Scientist: How does a nanobody grip a surface where greasy side chains sit among acids and amides? It has to cover the former while leaving the latter polar partners or water.

Colleague: That is the problem at this site on a phage ABA sandwich domain-containing protein from Bacillales. Every structure and binding effect discussed here is predicted, and none is measured.

Scientist: The target sequence is: MNKTDSIARRILGWKLNRWDRWYDYEKGVFIHDSEFQPEQNLDHAMIIVEKLEEIGFSYTTNGVSEVSFNDVRAKGETLQQAIINAAYSIIEKISITESGRIWRQIC

The starting nanobody is: QVQLVESGGGLVQAGGSLRLSCAASGSISSTSPAGWYRQAPGKQRELVAAIVRRDEIVYADSVKGRFTLSRDNAKNTVYLQMNSLKPEDTAVYYCNVSSRYNYWGQGTQVTVSS

Here is the predicted structure of the unmutated complex.
Amino acid sequence: MNKTDSIARRILGWKLNRWDRWYDYEKGVFIHDSEFQPEQNLDHAMIIVEKLEEIGFSYTTNGVSEVSFNDVRAKGETLQQAIINAAYSIIEKISITESGRIWRQIC
Amino acid sequence: QVQLVESGGGLVQAGGSLRLSCAASGSISSTSPAGWYRQAPGKQRELVAAIVRRDEIVYADSVKGRFTLSRDNAKNTVYLQMNSLKPEDTAVYYCNVSSRYNYWGQGTQVTVSS
């Protein structure tokens, strides 16, 4: 599972069916592939940022290639990739915490 | 369908100024990310400046303080004011509007001579 799929599942709370279609349980809608390509589309990448802010993260940028969510910081070749990399680093932290502690569920 | 029409490029001496315009011919949200990328010969395309959200603008470090991005929503137009131009600013500049789909202009050449 790539970083974008992990973000959709773990941060956005979407479920993937066996035809590779995402379902957003909060909105009750299916997400078409063209509606979520955050590696190439900044508006789609901002969906990730807005969800993380909603649950309490503080988003900042340094130039156009570095992004932070609180103390979680990442770089990328593009702003979109930096957002994805930083969000994925949050998922890695959550996975470690879930093995030993209660963590606030993002989805 | 949205079409983006760029203008304002050209040849300018170092230290000079240019203003790039990108007019959208279609319905786009005033909250959609919009901005400018550039690609120099032999280099990858890079983000120069973008309005990421309503009031958030990001700039590449190499242009901070020299370039100013603005949007006129009534005209569906995004502007890049480029001051204190340097030879390393020479590139093809592309307008981008990101909504449900990515829209790109055809590019406008900016050449800065020393």

Numbering runs sequentially along each chain, not by an antibody scheme. Mutations are always in the nanobody, and each round is compared with the reference, the best design so far. Where does the nanobody sit?

Colleague: CDR1 and CDR2 meet the helix carrying target L42, D43 and M46. Framework L47 and A60, with CDR2's V58, cover target V64, while CDR3 lies along target Q40, N41 and H44.

Scientist: We begin with R53Y and S98I. In CDR2, R53 rests on target M46 and forms a salt bridge with target E53. In CDR3, S98 touches target L42.

Colleague: The pair is expected to hurt badly, and no reliable pose emerges. Tyrosine cannot replace the positive charge, and isoleucine may crowd a space that suits serine.

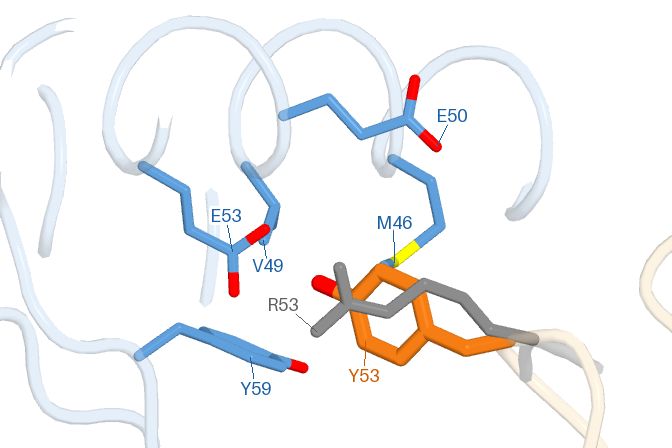
R53Y laid onto the reference pose near target M46, E50 and E53, with the old side chain gray, the new one orange and target residues blue. Dashes in these pictures mark polar contacts in a single prediction; the text counts only contacts that most of the models share.

Scientist: What about V52I and E56L in CDR2? V52 lies against target L42 and M46, while E56 grazes target Y59 and T61.

Colleague: These are expected to help, and both enter the reference. I52 also reaches target L79, and L56 settles against target Y59. More buried nonpolar surface is a plausible reason, though the credit is shared.

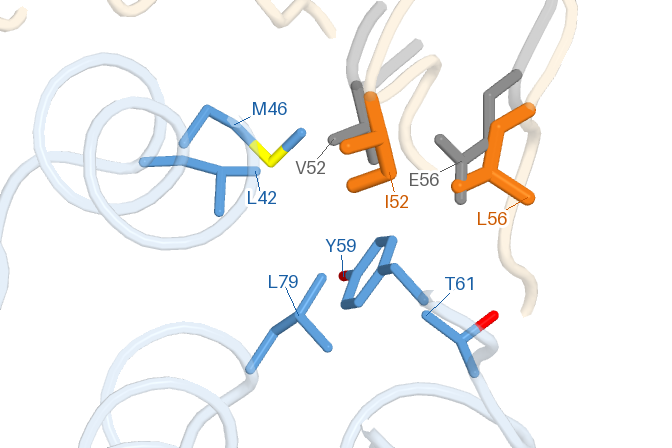
V52I and E56L with target L42, M46, Y59 and L79.

Scientist: And P33S with A34G in CDR1? P33 sits on target L42 and D43, and A34 has no lasting contact.

Colleague: They are expected to hurt greatly, leaving the placement uncertain. Both loosen the backbone, which may unsettle the loop over target L42.

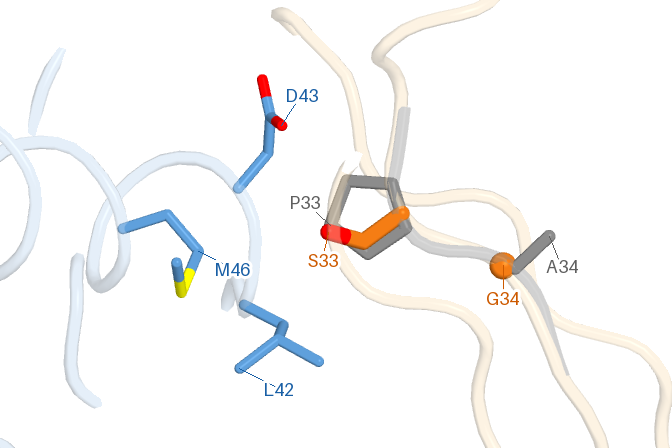
P33S and A34G near target L42, D43 and M46.

Scientist: Take S99H, R100Y and Y101Q in CDR3. S99 has backbone hydrogen bonds with target N41 and H44. R100 has one with target H44 and a salt bridge to target E35. Y101 brushes target N41.

Colleague: Expect this to hurt severely. Y100 keeps its backbone bond but loses target E35, H99 bonds only to target N41, and Q101 stays marginal. The missing charge pair is a likely contributor.

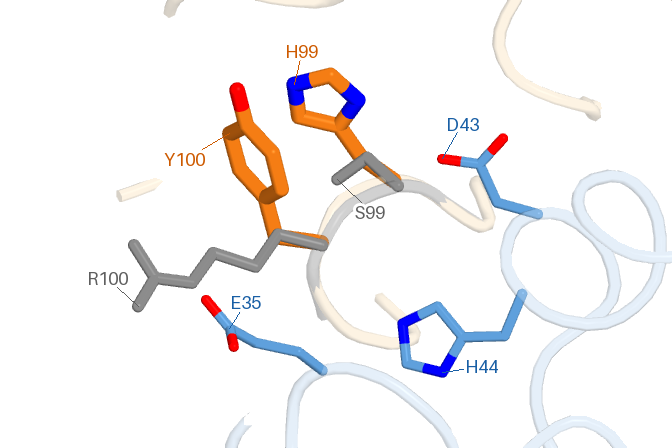
R100Y and S99H with target E35, D43 and H44.

Scientist: Suppose P33S comes with S98T and S99Y. P33 and S98 both touch target L42, and S99 bonds to target N41 and H44.

Colleague: That is expected to hurt a great deal, with no dependable pose. Losing proline's rigidity or enlarging either serine could disturb the fit.

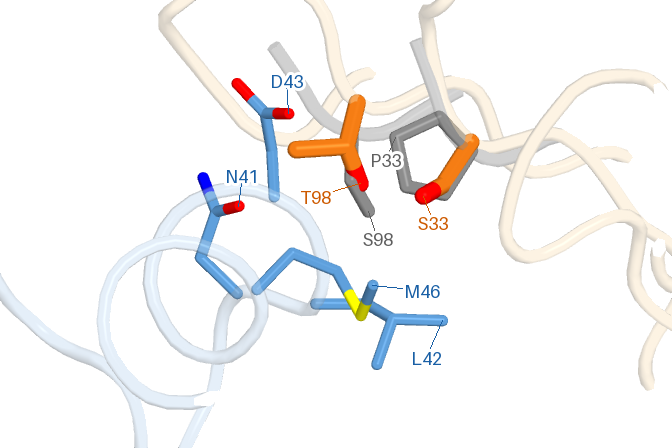
P33S and S98T overlaid on the reference pose beside target N41, L42 and D43.

Scientist: How about T31F, L56E and R100P? T31 in CDR1 has no steady partner, L56 leans on target Y59, and R100 pairs with target E35.

Colleague: The set is expected to hurt heavily. F31 finds no partner, E56 only skims target Y59, and P100 keeps the backbone bond to target H44 without the salt bridge. Proline may also reshape CDR3: S99 trades its backbone bonds for a hydrogen bond to target D43, and S98 now bonds to target N41.

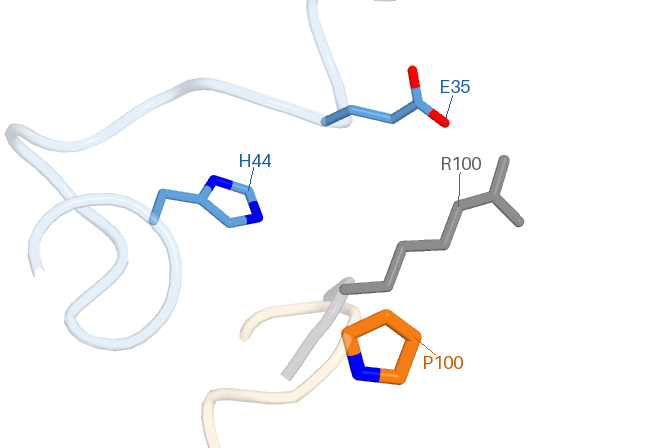
R100P with target E35 and H44.

Scientist: Consider I52P, L56F and S99K. I52 covers target L42, M46 and L79, L56 meets target Y59, and S99 bonds to target N41 and H44.

Colleague: They are expected to hurt sharply, and the complex has no settled arrangement. Proline could distort CDR2, though either larger side chain might also fit poorly.

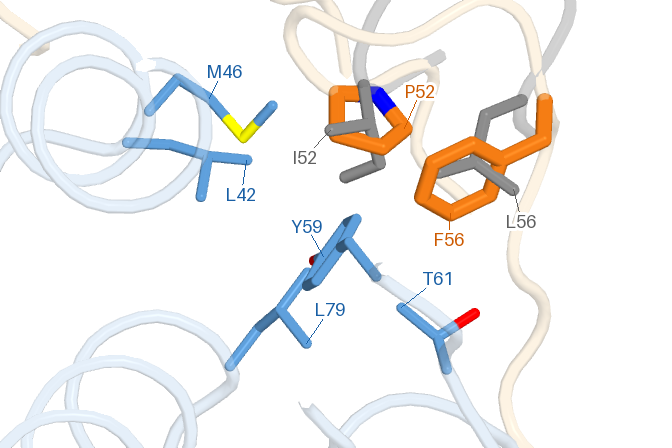
L56F and I52P placed on the reference pose near target L42, M46, Y59 and L79.

Scientist: What of I52V, R54K and L56E? I52 and L56 hold those nonpolar contacts, while R54 in CDR2 has no regular partner.

Colleague: Essentially no change is expected, so the reference stays. V52 touches only target L42, E56 grazes target Y59, and K54 stays free. The contacts don't explain why undoing the earlier pair costs so little here.

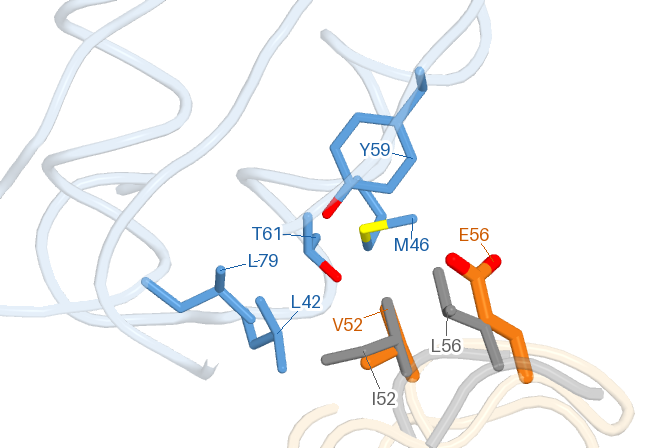
I52V and L56E with target L42, M46, Y59 and L79.

Scientist: Then S98D and Y101H, where S98 touches target L42 and Y101 skims target N41?

Colleague: These are expected to hurt considerably, and no convincing pose remains. Aspartate would put a negative charge beside a leucine and near target D43, probably an awkward setting.

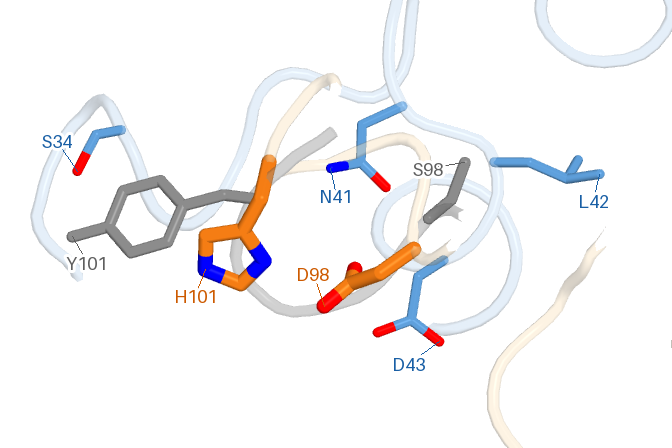
S98D and Y101H overlaid on the reference pose near target N41, L42 and D43.

Scientist: Now I52G and R53Q. Both old residues touch target M46, I52 also meets target L42 and L79, and R53 pairs with target E53.

Colleague: The combination is expected to hurt badly, with the binding mode unresolved. Glycine removes the packing side chain and glutamine removes the charge, so CDR2 plausibly loses both kinds of grip.

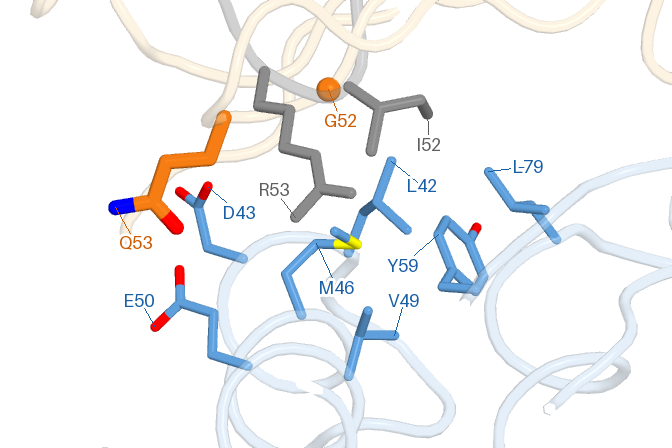
R53Q and I52G near target L42, M46, E50 and L79.

Scientist: How do P33S, R54Y and L56E fare? P33 contacts target L42 and D43, R54 is unpartnered, and L56 rests on target Y59.

Colleague: Expect them to hurt greatly. S33 keeps target L42 but loses target D43, Y54 gains nothing, and E56 makes only glancing contact. P33S recurs in poor variants, which casts suspicion on it, but it never appears alone.

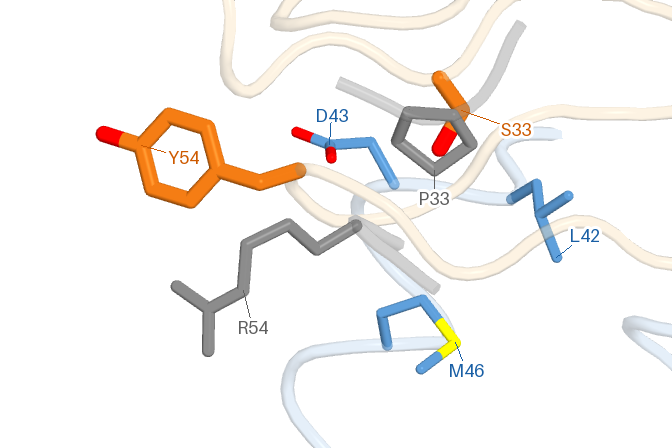
P33S and R54Y with target L42, D43 and M46.

Scientist: Take I52P, Y59E and S99K. I52 sits on the patch around target L42, the nanobody's own Y59 in CDR2 brushes target G63 and V64, and S99 bonds to target N41 and H44.

Colleague: This is expected to hurt severely, and the pose is unreliable. It shares I52P and S99K with an earlier poor variant, so one or both may be responsible.

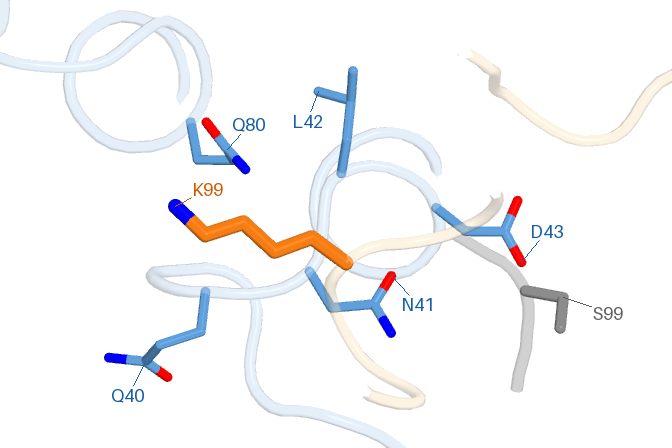
S99K laid onto the reference pose near target Q40, N41, D43 and Q80.

Scientist: And T31F with I52V? T31 has no stable contact, while I52 spans target L42, M46 and L79.

Colleague: They are expected to hurt, though less drastically. V52 loses target L79, and F31 adds no contact. Since I52V is tolerated in another combination, an exposed phenylalanine may contribute.

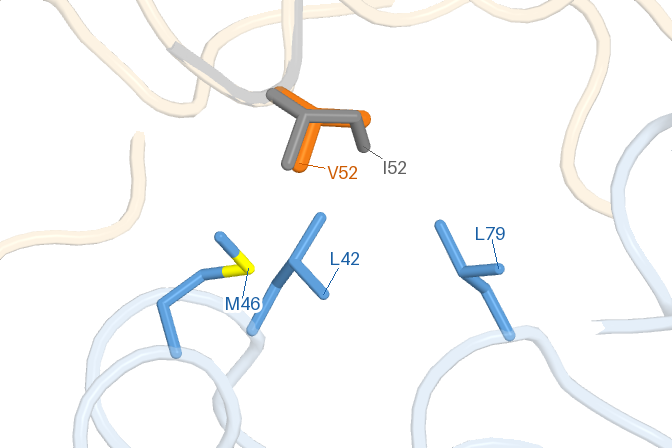
I52V with target L42, M46 and L79.

Scientist: What about I52L, Y59W and S98K? I52 and S98 both meet target L42, and the nanobody's Y59 grazes target G63 and V64.

Colleague: Together they are expected to hurt a lot, with no trustworthy placement. I52L is the mildest change chemically, so bulky tryptophan or a lysine forced against target L42 seems a likelier cause.

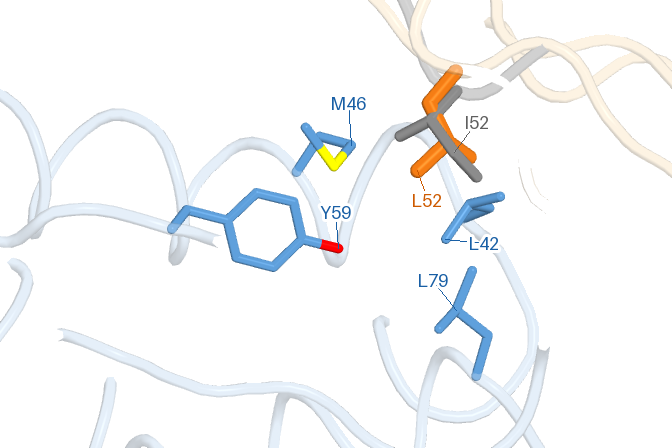
I52L overlaid on the reference pose near target L42, M46 and L79.

Scientist: Suppose we have just R54K and L56E. R54 has no steady contact, and L56 lies on target Y59.

Colleague: The expected effect is neutral, and the reference stands. K54 stays free and E56 only brushes target Y59, suggesting that leucine's contact there is dispensable.

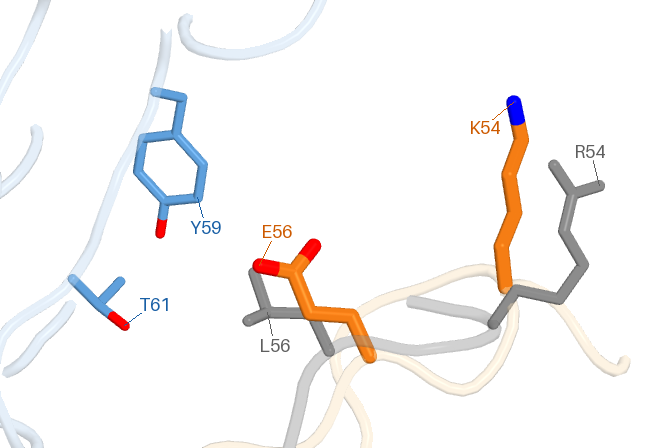
L56E and R54K with target Y59 and T61.

Scientist: Then S99A and Y101K? S99 has backbone bonds to target N41 and H44, and Y101 lightly touches target N41.

Colleague: That pair is expected to hurt. A99 retains only the bond to target N41, and K101 remains peripheral. Side chains may matter here by shaping the loop's backbone.

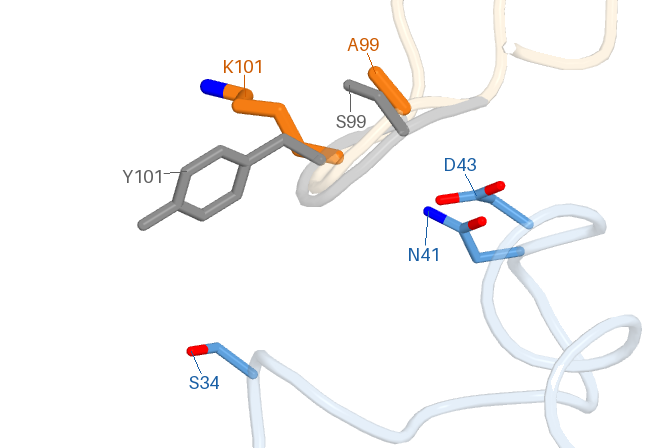
S99A and Y101K near target S34, N41 and D43.

Scientist: How about R54P, I57T and Y59V in CDR2? R54 and I57 lack steady contacts, and the nanobody's Y59 skims target G63 and V64.

Colleague: These are expected to help, and all three join the reference. P54 and T57 stay unpartnered and V59 stays marginal, but neighbouring V58 now reaches target L79. A shift in CDR2's shape may explain it, though no single mutation can be credited.

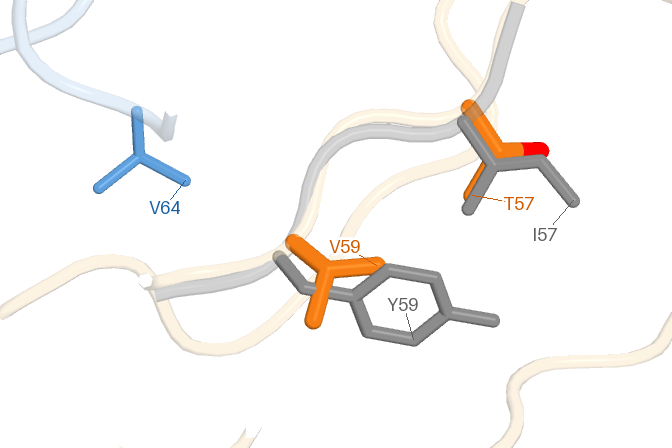
Y59V and I57T near target V64.

Scientist: Consider P33L and S98R. In this reference, both old residues touch target L42 and D43.

Colleague: They are expected to hurt heavily, and no clear pose survives. Arginine might seem a match for target D43, but there is probably too little room for these larger side chains.

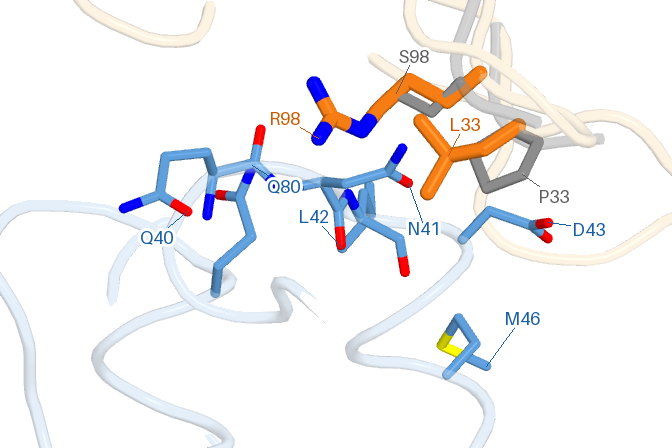
S98R and P33L placed on the reference pose near target N41, L42 and D43.

Scientist: And I52L with D55G in CDR2? I52 now touches only target L42, and D55 has no consistent partner.

Colleague: The pair is expected to help, and both are kept. L52 spans target L42, M46 and L79, perhaps because its branching suits the altered loop. G55 makes no contact, but it may ease the turn or help by removing an acid near an acidic surface.

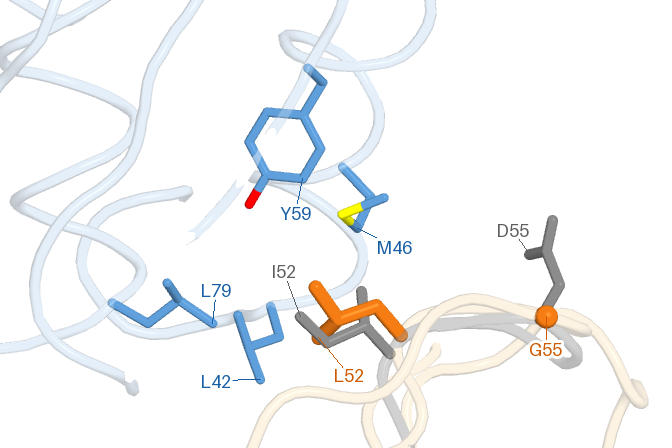
I52L and D55G with target L42, M46, Y59 and L79.

Scientist: Which design comes out best overall?

Colleague: That last one, which has a confidently modelled interface and is predicted to be far better than the start. It carries V52L, R54P, D55G, E56L, I57T and Y59V, all in CDR2.

Its sequence is: QVQLVESGGGLVQAGGSLRLSCAASGSISSTSPAGWYRQAPGKQRELVAAILRPGLTVVADSVKGRFTLSRDNAKNTVYLQMNSLKPEDTAVYYCNVSSRYNYWGQGTQVTVSS

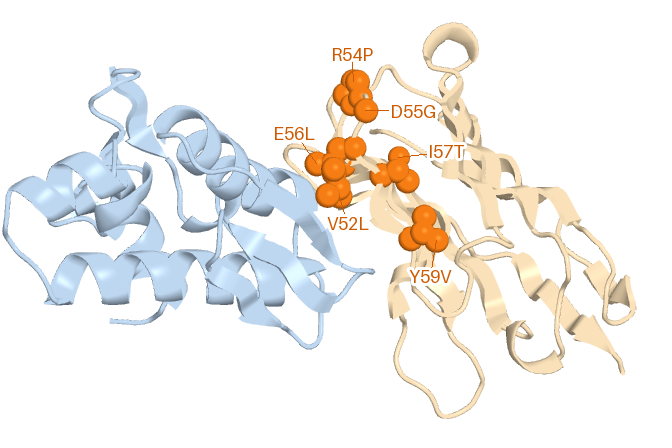
The whole final complex, with the target pale blue, the nanobody pale orange and side chains that differ from the start as orange spheres.

Scientist: So what does this target want from a binder?

Colleague: The predictions favor nonpolar cover for target L42, M46, V64 and L79, supplied by an aliphatic residue such as leucine at nanobody position 52, along with L47, V58 and A60. They favor compact P33 and S98 against target L42 and D43, and positive charges at nanobody positions 53 and 100 to meet target E53 and E35. CDR3 should keep its shape, with S99 and R100 making backbone bonds to target N41 and H44, and N102 bonding to the backbone of target Q40.

Nanobody positions 54 to 57 and 59 offer room for adjustment. Since the mutations come in groups, the warnings are inferences: avoid bulk or charge at 98, large side chains at 99, glycine or proline at 52, and the loss of P33 or either salt-bridging arginine.